Designing an antibody Fv against a DUF493 protein

An aspartate sits between two leucines on a helix of our target, a DUF493 domain-containing protein from Flavobacteriales. It places a negative charge amid hydrophobic side chains, just before a polar loop.

Target sequence: MQQNTKDETFYNRFHQQLLESNKWPCVYVFKFIIPSSDSNKGILLDLFENDKVEINVRASSNGKYTSISIVGKFESPEIIVHKHKQASKIPNIIQL

Starting antibody Fv: VH: EVKLVESGGGLVQPGGSLRLSCATSGFNSSIRSLAWVRQPPGKALEWLAFIENYTTDGTTDYSASVKGRFTISRDNSQSILYLQMNTLRAEDSATYYCARIRRYYGGNNYWGQGTLVTVSA VL: QVLMTQTPLSLPVSLGDQASISCRSSQSLLNDIGDNMLEWYLQKPGQSPKLLIYKASNRASGVPDRFSGSGSGTDFTLKISRVEAEDLGVYYCFQKPGSPFTFGGGTKLEIK

Folding the sequences together gives this model.
């Protein structure tokens, strides 16, 4: 019943690090690796549909994984944390 | 504000071709999940085609009713979505809509006003 | 192709009544993260369709709370708790995880 405080604590620390390490707005690079799936790729890319970003999508050499790089200028660390939280819902996602 | 405006509809003979355009504006940048949907007079909506545009990947998909005859495409530099319609038939007569249809996140789908296509001898 | 069956085809009501519209899909609409990818649209005469409900139960921006969506998997329902004149028109369900995407046949909500 208290196990999820660490997840919220992690995002709070991440938010603080973003705030302290950068002047906002700033350029931020999201890097994701997902198991190759049109559905999960679509879910991830829809998350950024209203953001001004550049996106690169590349399949792994064996086709099992898809690497997605998303670069944009974002107004606040809260936006970055929100994107990472929403992306975490994708099964087996790696967020770099 | 997001805005979609269709154009290019009109009267065409069976077997003919027509290209519809959808001017899009108000999107922040690069990725769009865009679709064409039609509605014959007095009948239900029918989804026709879908395109996702990314810098390195662009997936298209079509309904069986138009696959092989219609081609969805996009000019990202002009923010225009196209539907090339070949080998037109009377049953293709409809109002054609373009729409932003998100695969997953909803709540802000957008539709144009439609453009009428009439296929008649 | 995912078939979407709506019932009834026509639903006559009096203003202030509750209305209920059913949509059944030939395949489950659950995606990999557990969301039902079913939408409800309203099309008023001479207008483009407007999104009412996404992910089976979430109201789109600006949609009154008298609209509610429910259901999971293959069976879905749209309810209108108190029908108003602005609610009249044709309602469509729509599925997104299947390729191709498909609409139901529509349900006309009209005055008795």
């Amino acid at each position: 019943m208290q196990q999820n405080t660490k997840d919220e604590t992690f995002y709070n620390r991440f938010h603080q690090q973003l705030l302290e390490s950068n002047k906002w707005p700033c350029v931020y690079v999201f890097k994701f690796i997902i198991p190759s799936s049109d559905s999960n790729k679509g879910i991830l890319l829809d998350l950024f549909e209203n953001d001004k970003v550049e996106i690169n999508v590349r399949a792994s050499s064996n086709g099992k994984y898809t690497s997605i790089s998303i670069v944009g200028k974002f107004e606040s660390p809260e936006i970055i944390v929100h994107k990472h939280k929403q992306a975490s819902k994708i099964p087996n996602i790696i967020q770099l | 504000e997001v805005k979609l405006v269709e154009s290019g509809g009109g009267l065409v003979q069976p077997g003919g071709s027509l290209r519809l355009s959808c001017a899009t504006s108000g999107f922040n940048s690069s990725i769009r999940s865009l679709a064409w949907v039609r509605q014959p007079p007095g009948k239900a909506l029918e989804w026709l085609a879908f395109i996702e545009n990314y810098t390195t990947d662009g997936t298209t998909d079509y309904s069986a009713s138009v696959k092989g005859r219609f081609t969805i495409s996009r000019d990202n530099s002009q923010s225009i979505l196209y539907l090339q319609m070949n080998t037109l038939r009377a049953e293709d007569s409809a109002t054609y809509y373009c729409a932003r249809i998100r695969r997953y996140y909803g709540g802000n789908n957008y539709w144009g006003q439609g453009t009428l296509v009439t296929v008649s001898a | 192709q995912v078939l979407m069956t709506q019932t009834p085809l026509s639903l006559p009501v009096s203003l202030g009544d509750q209305a209920s519209i059913s949509c059944r899909s030939s395949q489950s609409l659950l995606n990999d993260i557990g969301d039902n990818m079913l939408e409800w649209y309203l099309q008023k005469p001479g207008q483009s369709p407007k999104l009412l409900i996404y992910k089976a139960s979430n109201r789109a921006s600006g949609v009154p709370d008298r609209f509610s969506g429910s259901g999971s998997g293959t069976d879905f329902t749209l309810k209108i708790s108190r029908v108003e004149a602005e609610d009249l028109g044709v309602y469509y369900c729509f599925q997104k995880p299947g390729s191709p995407f498909t609409f139901g046949g529509g349900t006309k909500l009209e005055i008795k």

Every effect on binding described here comes from computed structures and a model's assessment of their interfaces, with nothing measured. Binder residues carry H: or L: for the heavy or light chain, numbered sequentially along each, while target residues have no prefix.

The aspartate is D46, and at the start it hydrogen-bonds to the backbone of the binder's CDR-H3 loop. Nearby, H:R100 and H:R102 form salt bridges with E49, H:Y54 rests against L45, and L:I33 meets K89 and I90. This is our first working design, meaning the best so far, against which a candidate is judged.

Q: H:N28 in CDR-H1 grazes K52, and L:D32 in CDR-L1 brushes N40 and P91. What does H:N28S/L:D32L do?

A: Predicted affinity is lower, and the candidate is dropped. No reliable binding pose emerges, so contacts cannot tell us which mutation is responsible.

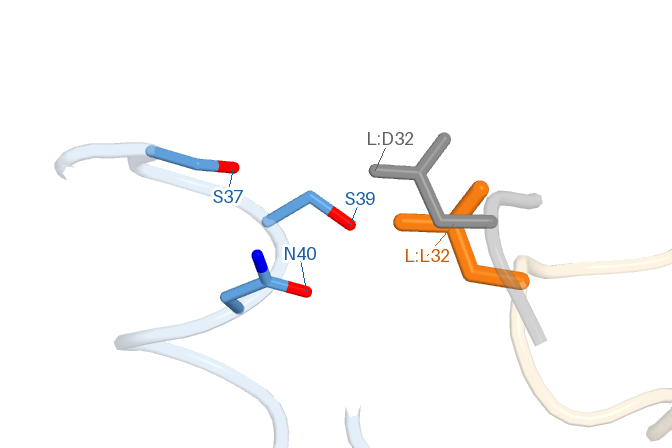
L:D32L is shown near S37, S39 and N40, with the old side chain gray, the new one orange and target residues blue. These views use one predicted model apiece and draw its polar contacts as dashes; the text counts only contacts that most of the models share.

Q: What if H:N28F alone replaces the asparagine that grazes K52?

A: The modelled interface fares about the same, so the working design stands. The phenylalanine finds no lasting partner, and H:T55 stops packing against I55. An aromatic ring seems to offer little here.

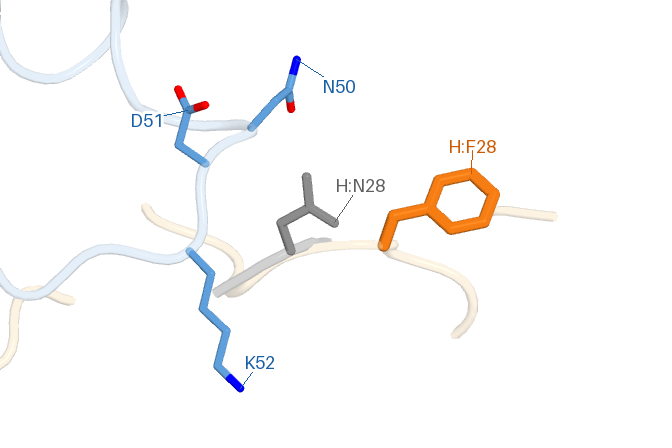
H:N28F is shown with N50, D51 and K52.

Q: H:S33, also in CDR-H1, lightly touches D46 and E49. How does H:N28T/H:S33H fare?

A: The modelled interface improves, and this becomes the working design. The contacts do not explain why: threonine has no steady partner, histidine only skims D46, H:T55 lets go of I55, and H:R103 loses its backbone hydrogen bond to D46.

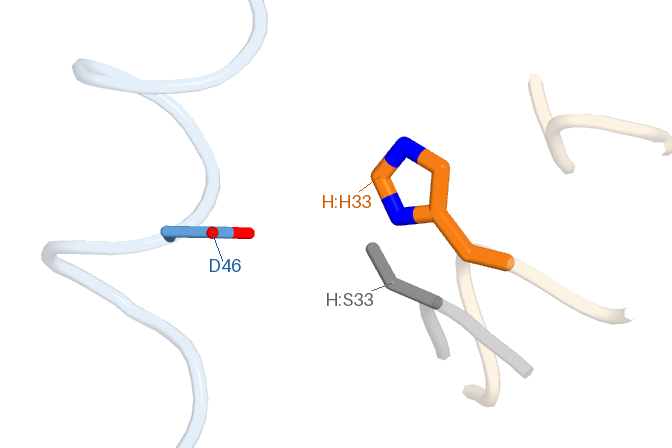
H:S33H is shown beside D46.

Q: H:R32 in CDR-H1 now leans on I55. H:Y104 in CDR-H3 covers S39, G42 and I43, hydrogen-bonds to the backbone of D38, and uses its own backbone to bond with D46. What follows from H:R32H/H:Y104R?

A: Predicted affinity is far lower, with no dependable pose, and both mutations are discarded. A flexible, charged arginine may substitute poorly for a ring lying along the helix, though either change could be responsible.

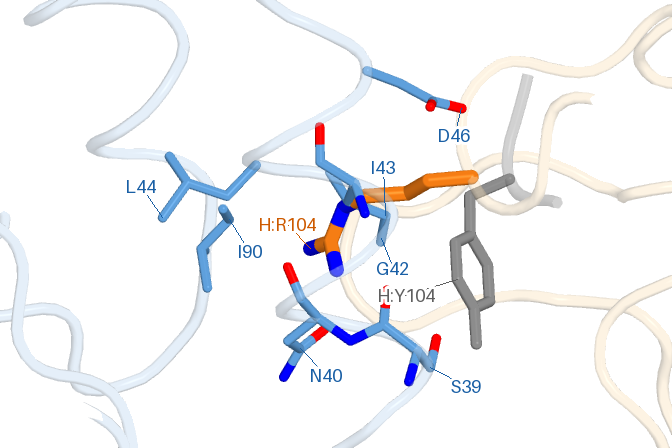
H:Y104R is laid onto the earlier pose near S39, G42, I43 and D46.

Q: H:S29 in CDR-H1 hydrogen-bonds to the backbone of E49. H:R102 in CDR-H3 packs and pairs its charge with E49, and bonds to the backbone of D46. What about H:S29Y/H:R102L?

A: Predicted affinity is essentially unchanged, and neither mutation is kept. Tyrosine lies against N50, D51 and K52, and leucine against D46 and E49. H:R103 and H:Y105 gain contacts while H:Y104 loses some. New packing may offset the missing salt bridge.

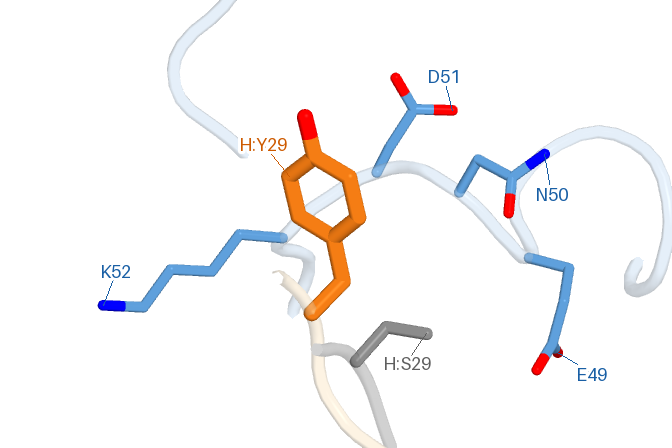
H:S29Y is shown with E49, N50, D51 and K52.

Q: H:Y54 in CDR-H2 rests on L45, while H:Y104 stretches along the helix from D38 to D46. What does H:Y54Q/H:Y104N bring?

A: The modelled interface deteriorates sharply, and the candidate is set aside without a trustworthy pose. Smaller polar amides probably cannot replace the rings' broad packing surfaces, but their separate effects are unknown.

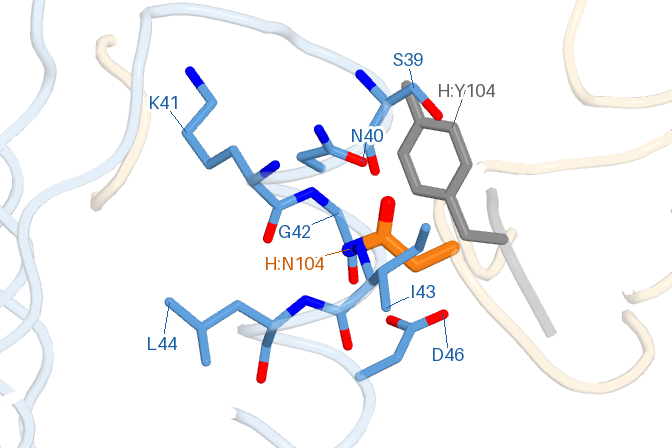
H:Y104N is overlaid on the earlier pose near S39, G42, I43 and D46.

Q: Suppose H:R32Y/H:Y104P replaces the arginine on I55 and that same helix-covering tyrosine. What then?

A: Predicted affinity is much lower, no convincing pose is found, and the working design stays. Proline lacks both the aromatic ring and the backbone NH that could bond to D46. That is a plausible cause, although H:R32Y may contribute.

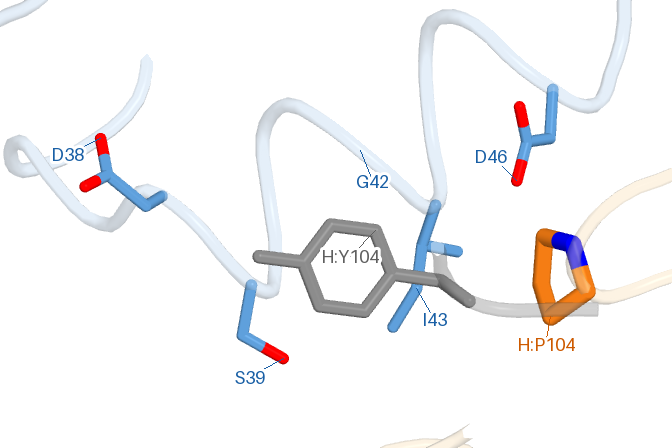
H:Y104P is shown with D38, S39, G42, I43 and D46.

Q: H:Y105 in CDR-H3 contacts I43 and D46, with a backbone hydrogen bond to the latter. L:D32 now bonds to N40 and touches P91. How does H:Y105L/L:D32Y do?

A: Predicted affinity is higher, and both mutations are carried forward. In a shifted pose, leucine keeps the backbone bond and nestles against D46 and L47. The new tyrosine meets S39, I43 and P91 and bonds to N40's side chain and backbone. H:I31 reaches L45, and L:D35 forms a salt bridge with K89, though the like-charged L:K55 also comes close to that lysine. Better packing may help, but neither mutation can be credited alone.

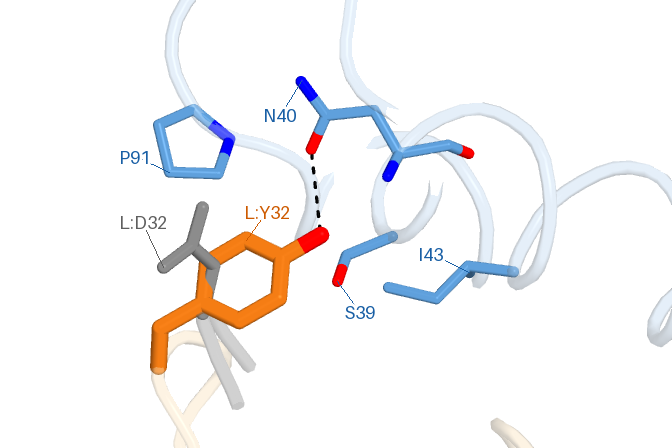
L:D32Y is shown with S39, N40, I43 and P91.

Q: H:S29 now only brushes E49 and D51, while L:Y32 engages S39, N40, I43 and P91. What happens with H:S29R/L:Y32N?

A: The modelled interface improves, giving a new working design. Arginine lies against K52, and asparagine hydrogen-bonds to S39 and N40. H:R32 takes over from H:I31 at L45, L:I33 gains I90, and both the attractive and repulsive pairings at K89 disappear. Hydrogen bonding may matter more than bulk at light-chain position 32, though the paired mutation leaves this uncertain.

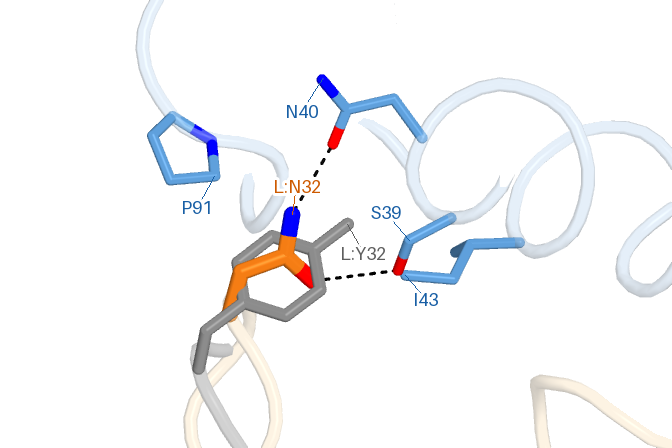
L:Y32N is shown with S39, N40, I43 and P91.

Q: H:L105 sits against I43, D46 and L47, its backbone bonded to D46. What is the effect of H:L105H?

A: Predicted affinity is far lower, so leucine stays. Histidine keeps the backbone bond but loses the packing, and neighbouring contacts rearrange, with H:R32 moving from L45 to E49. The hydrophobic patch that accommodates leucine or tyrosine seems ill suited to the polar imidazole ring.

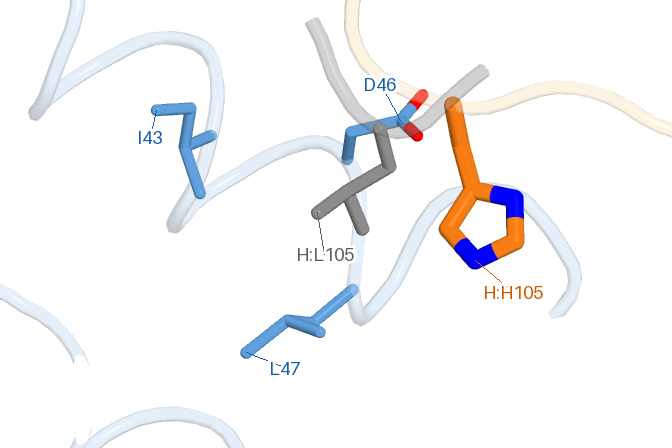
H:L105H is shown with I43, D46 and L47.

Q: H:G58 in CDR-H2 makes no persistent contact with the target. What does H:G58S do?

A: It improves the modelled interface and joins the working design. Serine has no steady contact either, but H:Y54 gains packing with G42 and D46 and a hydrogen bond to D46, while H:Y104 loses its packing there. Replacing a flexible glycine may steady the loop that presents H:Y54.

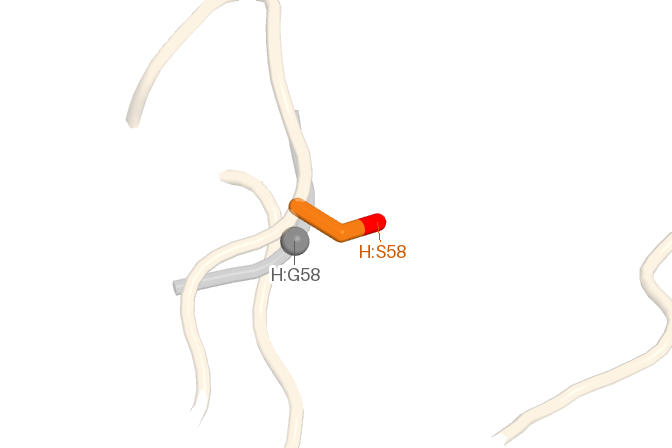
H:G58S is shown with no target residue near enough to draw.

Q: H:R32 rests on L45, and H:N53 in CDR-H2 has no regular target partner. What comes of H:R32P/H:N53D?

A: The modelled interface deteriorates badly, and the candidate is rejected. Neither new residue holds a contact, and H:R29 loses its packing along N50, D51 and K52. Proline may distort CDR-H1, and an added negative charge may be unwelcome near this acidic site.

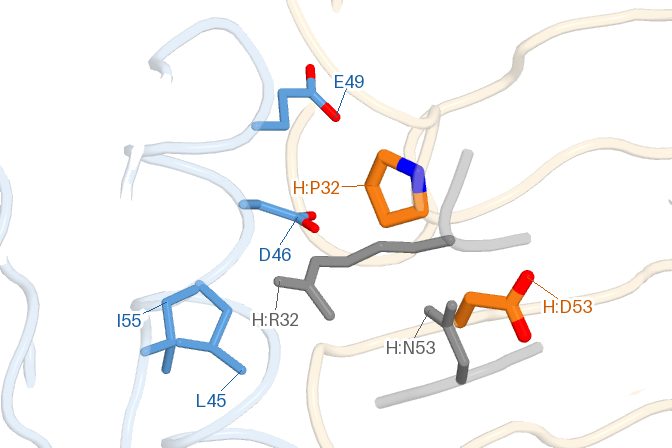
H:R32P/H:N53D is shown with L45, D46, E49 and I55.

Q: With H:S58 in place, H:L105 still touches I43, D46 and L47. How does H:L105H fare in this setting?

A: Again predicted affinity is much lower, and leucine is retained. Histidine scarcely reaches D46, H:R32 trades L45 for E49, H:Y54 leaves G42, and H:N108 loses a hydrogen bond to E49. The repeat strengthens the case for hydrophobic packing here.

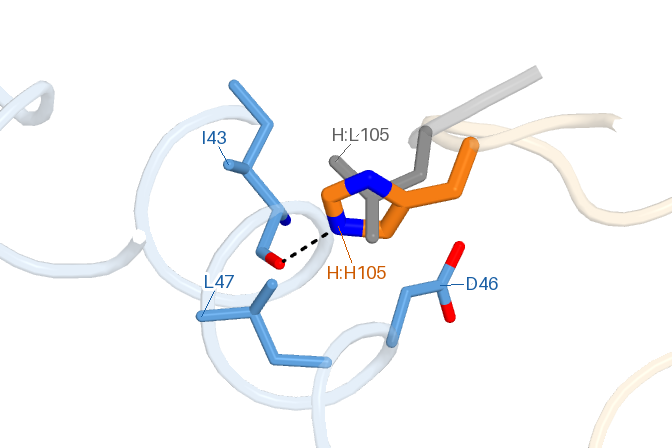
H:L105H is shown beside I43, D46 and L47.

Q: H:S30 in CDR-H1 has no stable contact, while H:R32 meets L45. What does H:S30N/H:R32P yield?

A: Far lower predicted affinity rules it out. Asparagine finds no steady partner, proline touches E49, and H:R100 bonds to N50, but H:R29 again comes away from N50, D51 and K52. That shared loss suggests proline reshapes the loop.

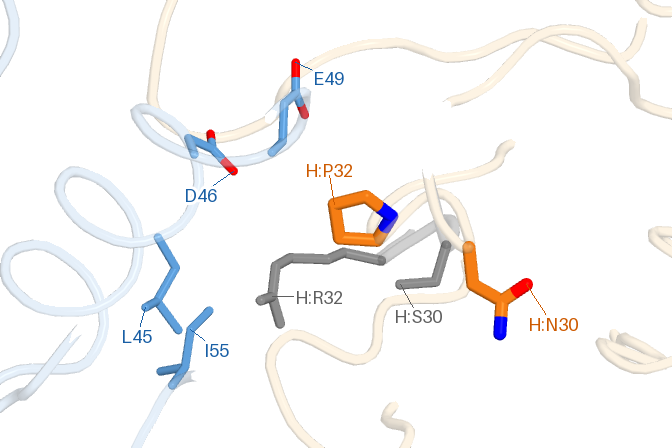
H:S30N/H:R32P is shown with L45, D46, E49 and I55.

Q: H:R32P/H:L105H changes both the arginine on L45 and the leucine on I43, D46 and L47. What is the result?

A: The modelled interface deteriorates greatly, leaving the working design unchanged. Proline has no lasting contact. Histidine touches D46 and bonds to the backbone of I43, but leucine's hydrophobic packing and backbone bond to D46 are gone. Both mutations probably contribute.

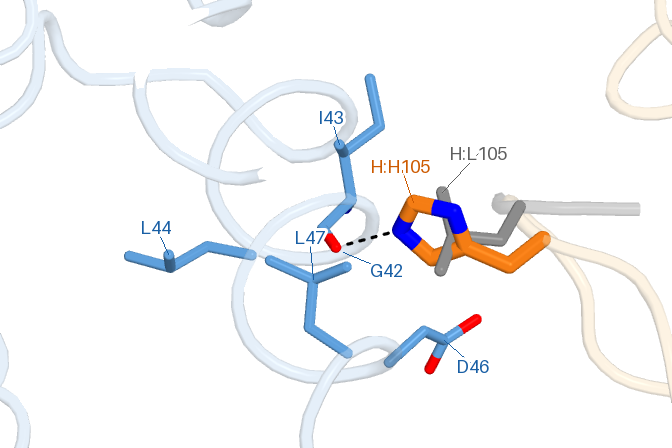
H:L105H is shown with G42, I43, L44, D46 and L47.

The best design overall carries H:N28T/H:S29R/H:S33H/H:G58S/H:Y105L/L:D32N. Its predicted affinity is far higher than the starting design's, and its interface is modelled with confidence.

Final sequence: VH: EVKLVESGGGLVQPGGSLRLSCATSGFTRSIRHLAWVRQPPGKALEWLAFIENYTTDSTTDYSASVKGRFTISRDNSQSILYLQMNTLRAEDSATYYCARIRRYLGGNNYWGQGTLVTVSA VL: QVLMTQTPLSLPVSLGDQASISCRSSQSLLNNIGDNMLEWYLQKPGQSPKLLIYKASNRASGVPDRFSGSGSGTDFTLKISRVEAEDLGVYYCFQKPGSPFTFGGGTKLEIK

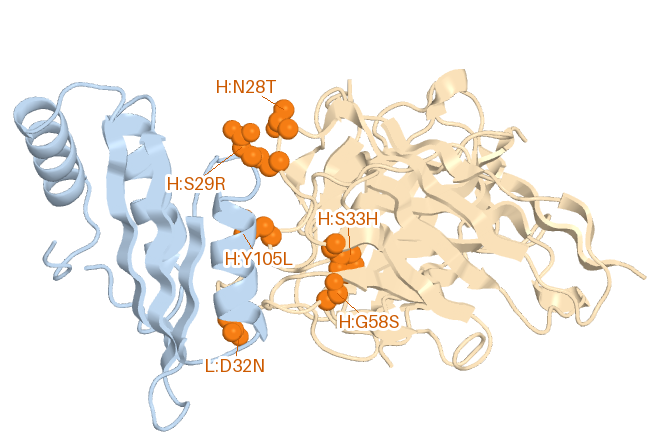
The final complex is shown with the target pale blue, the binder pale orange and side chains that differ from the start as orange spheres.

What does this target want from a binder? The predictions favor a CDR-H3 that offers backbone hydrogen bonds to D46 while covering the helix around it, with aromatic H:Y104 along D38, S39, G42 and I43, and hydrophobic H:L105 against I43 and L47. H:Y54 adds a ring over G42 and L45 and a hydrogen bond to D46, apparently helped indirectly by H:S58.

Around this core, they favor positive H:R100 and H:R102 and polar H:N108 at E49, although losing the H:R102 salt bridge is tolerated in one pairing. The long side chains of H:R29 and H:R32 cover the E49 to K52 loop and L45, respectively. The light chain supplies hydrogen-bonding L:N32 at N40 and hydrophobic L:I33 against I43, K89 and I90.

The clearest thing to avoid is histidine in place of H:L105. The predictions also disfavor replacing H:Y104 or putting proline in place of H:R32, though that evidence comes only from paired mutations.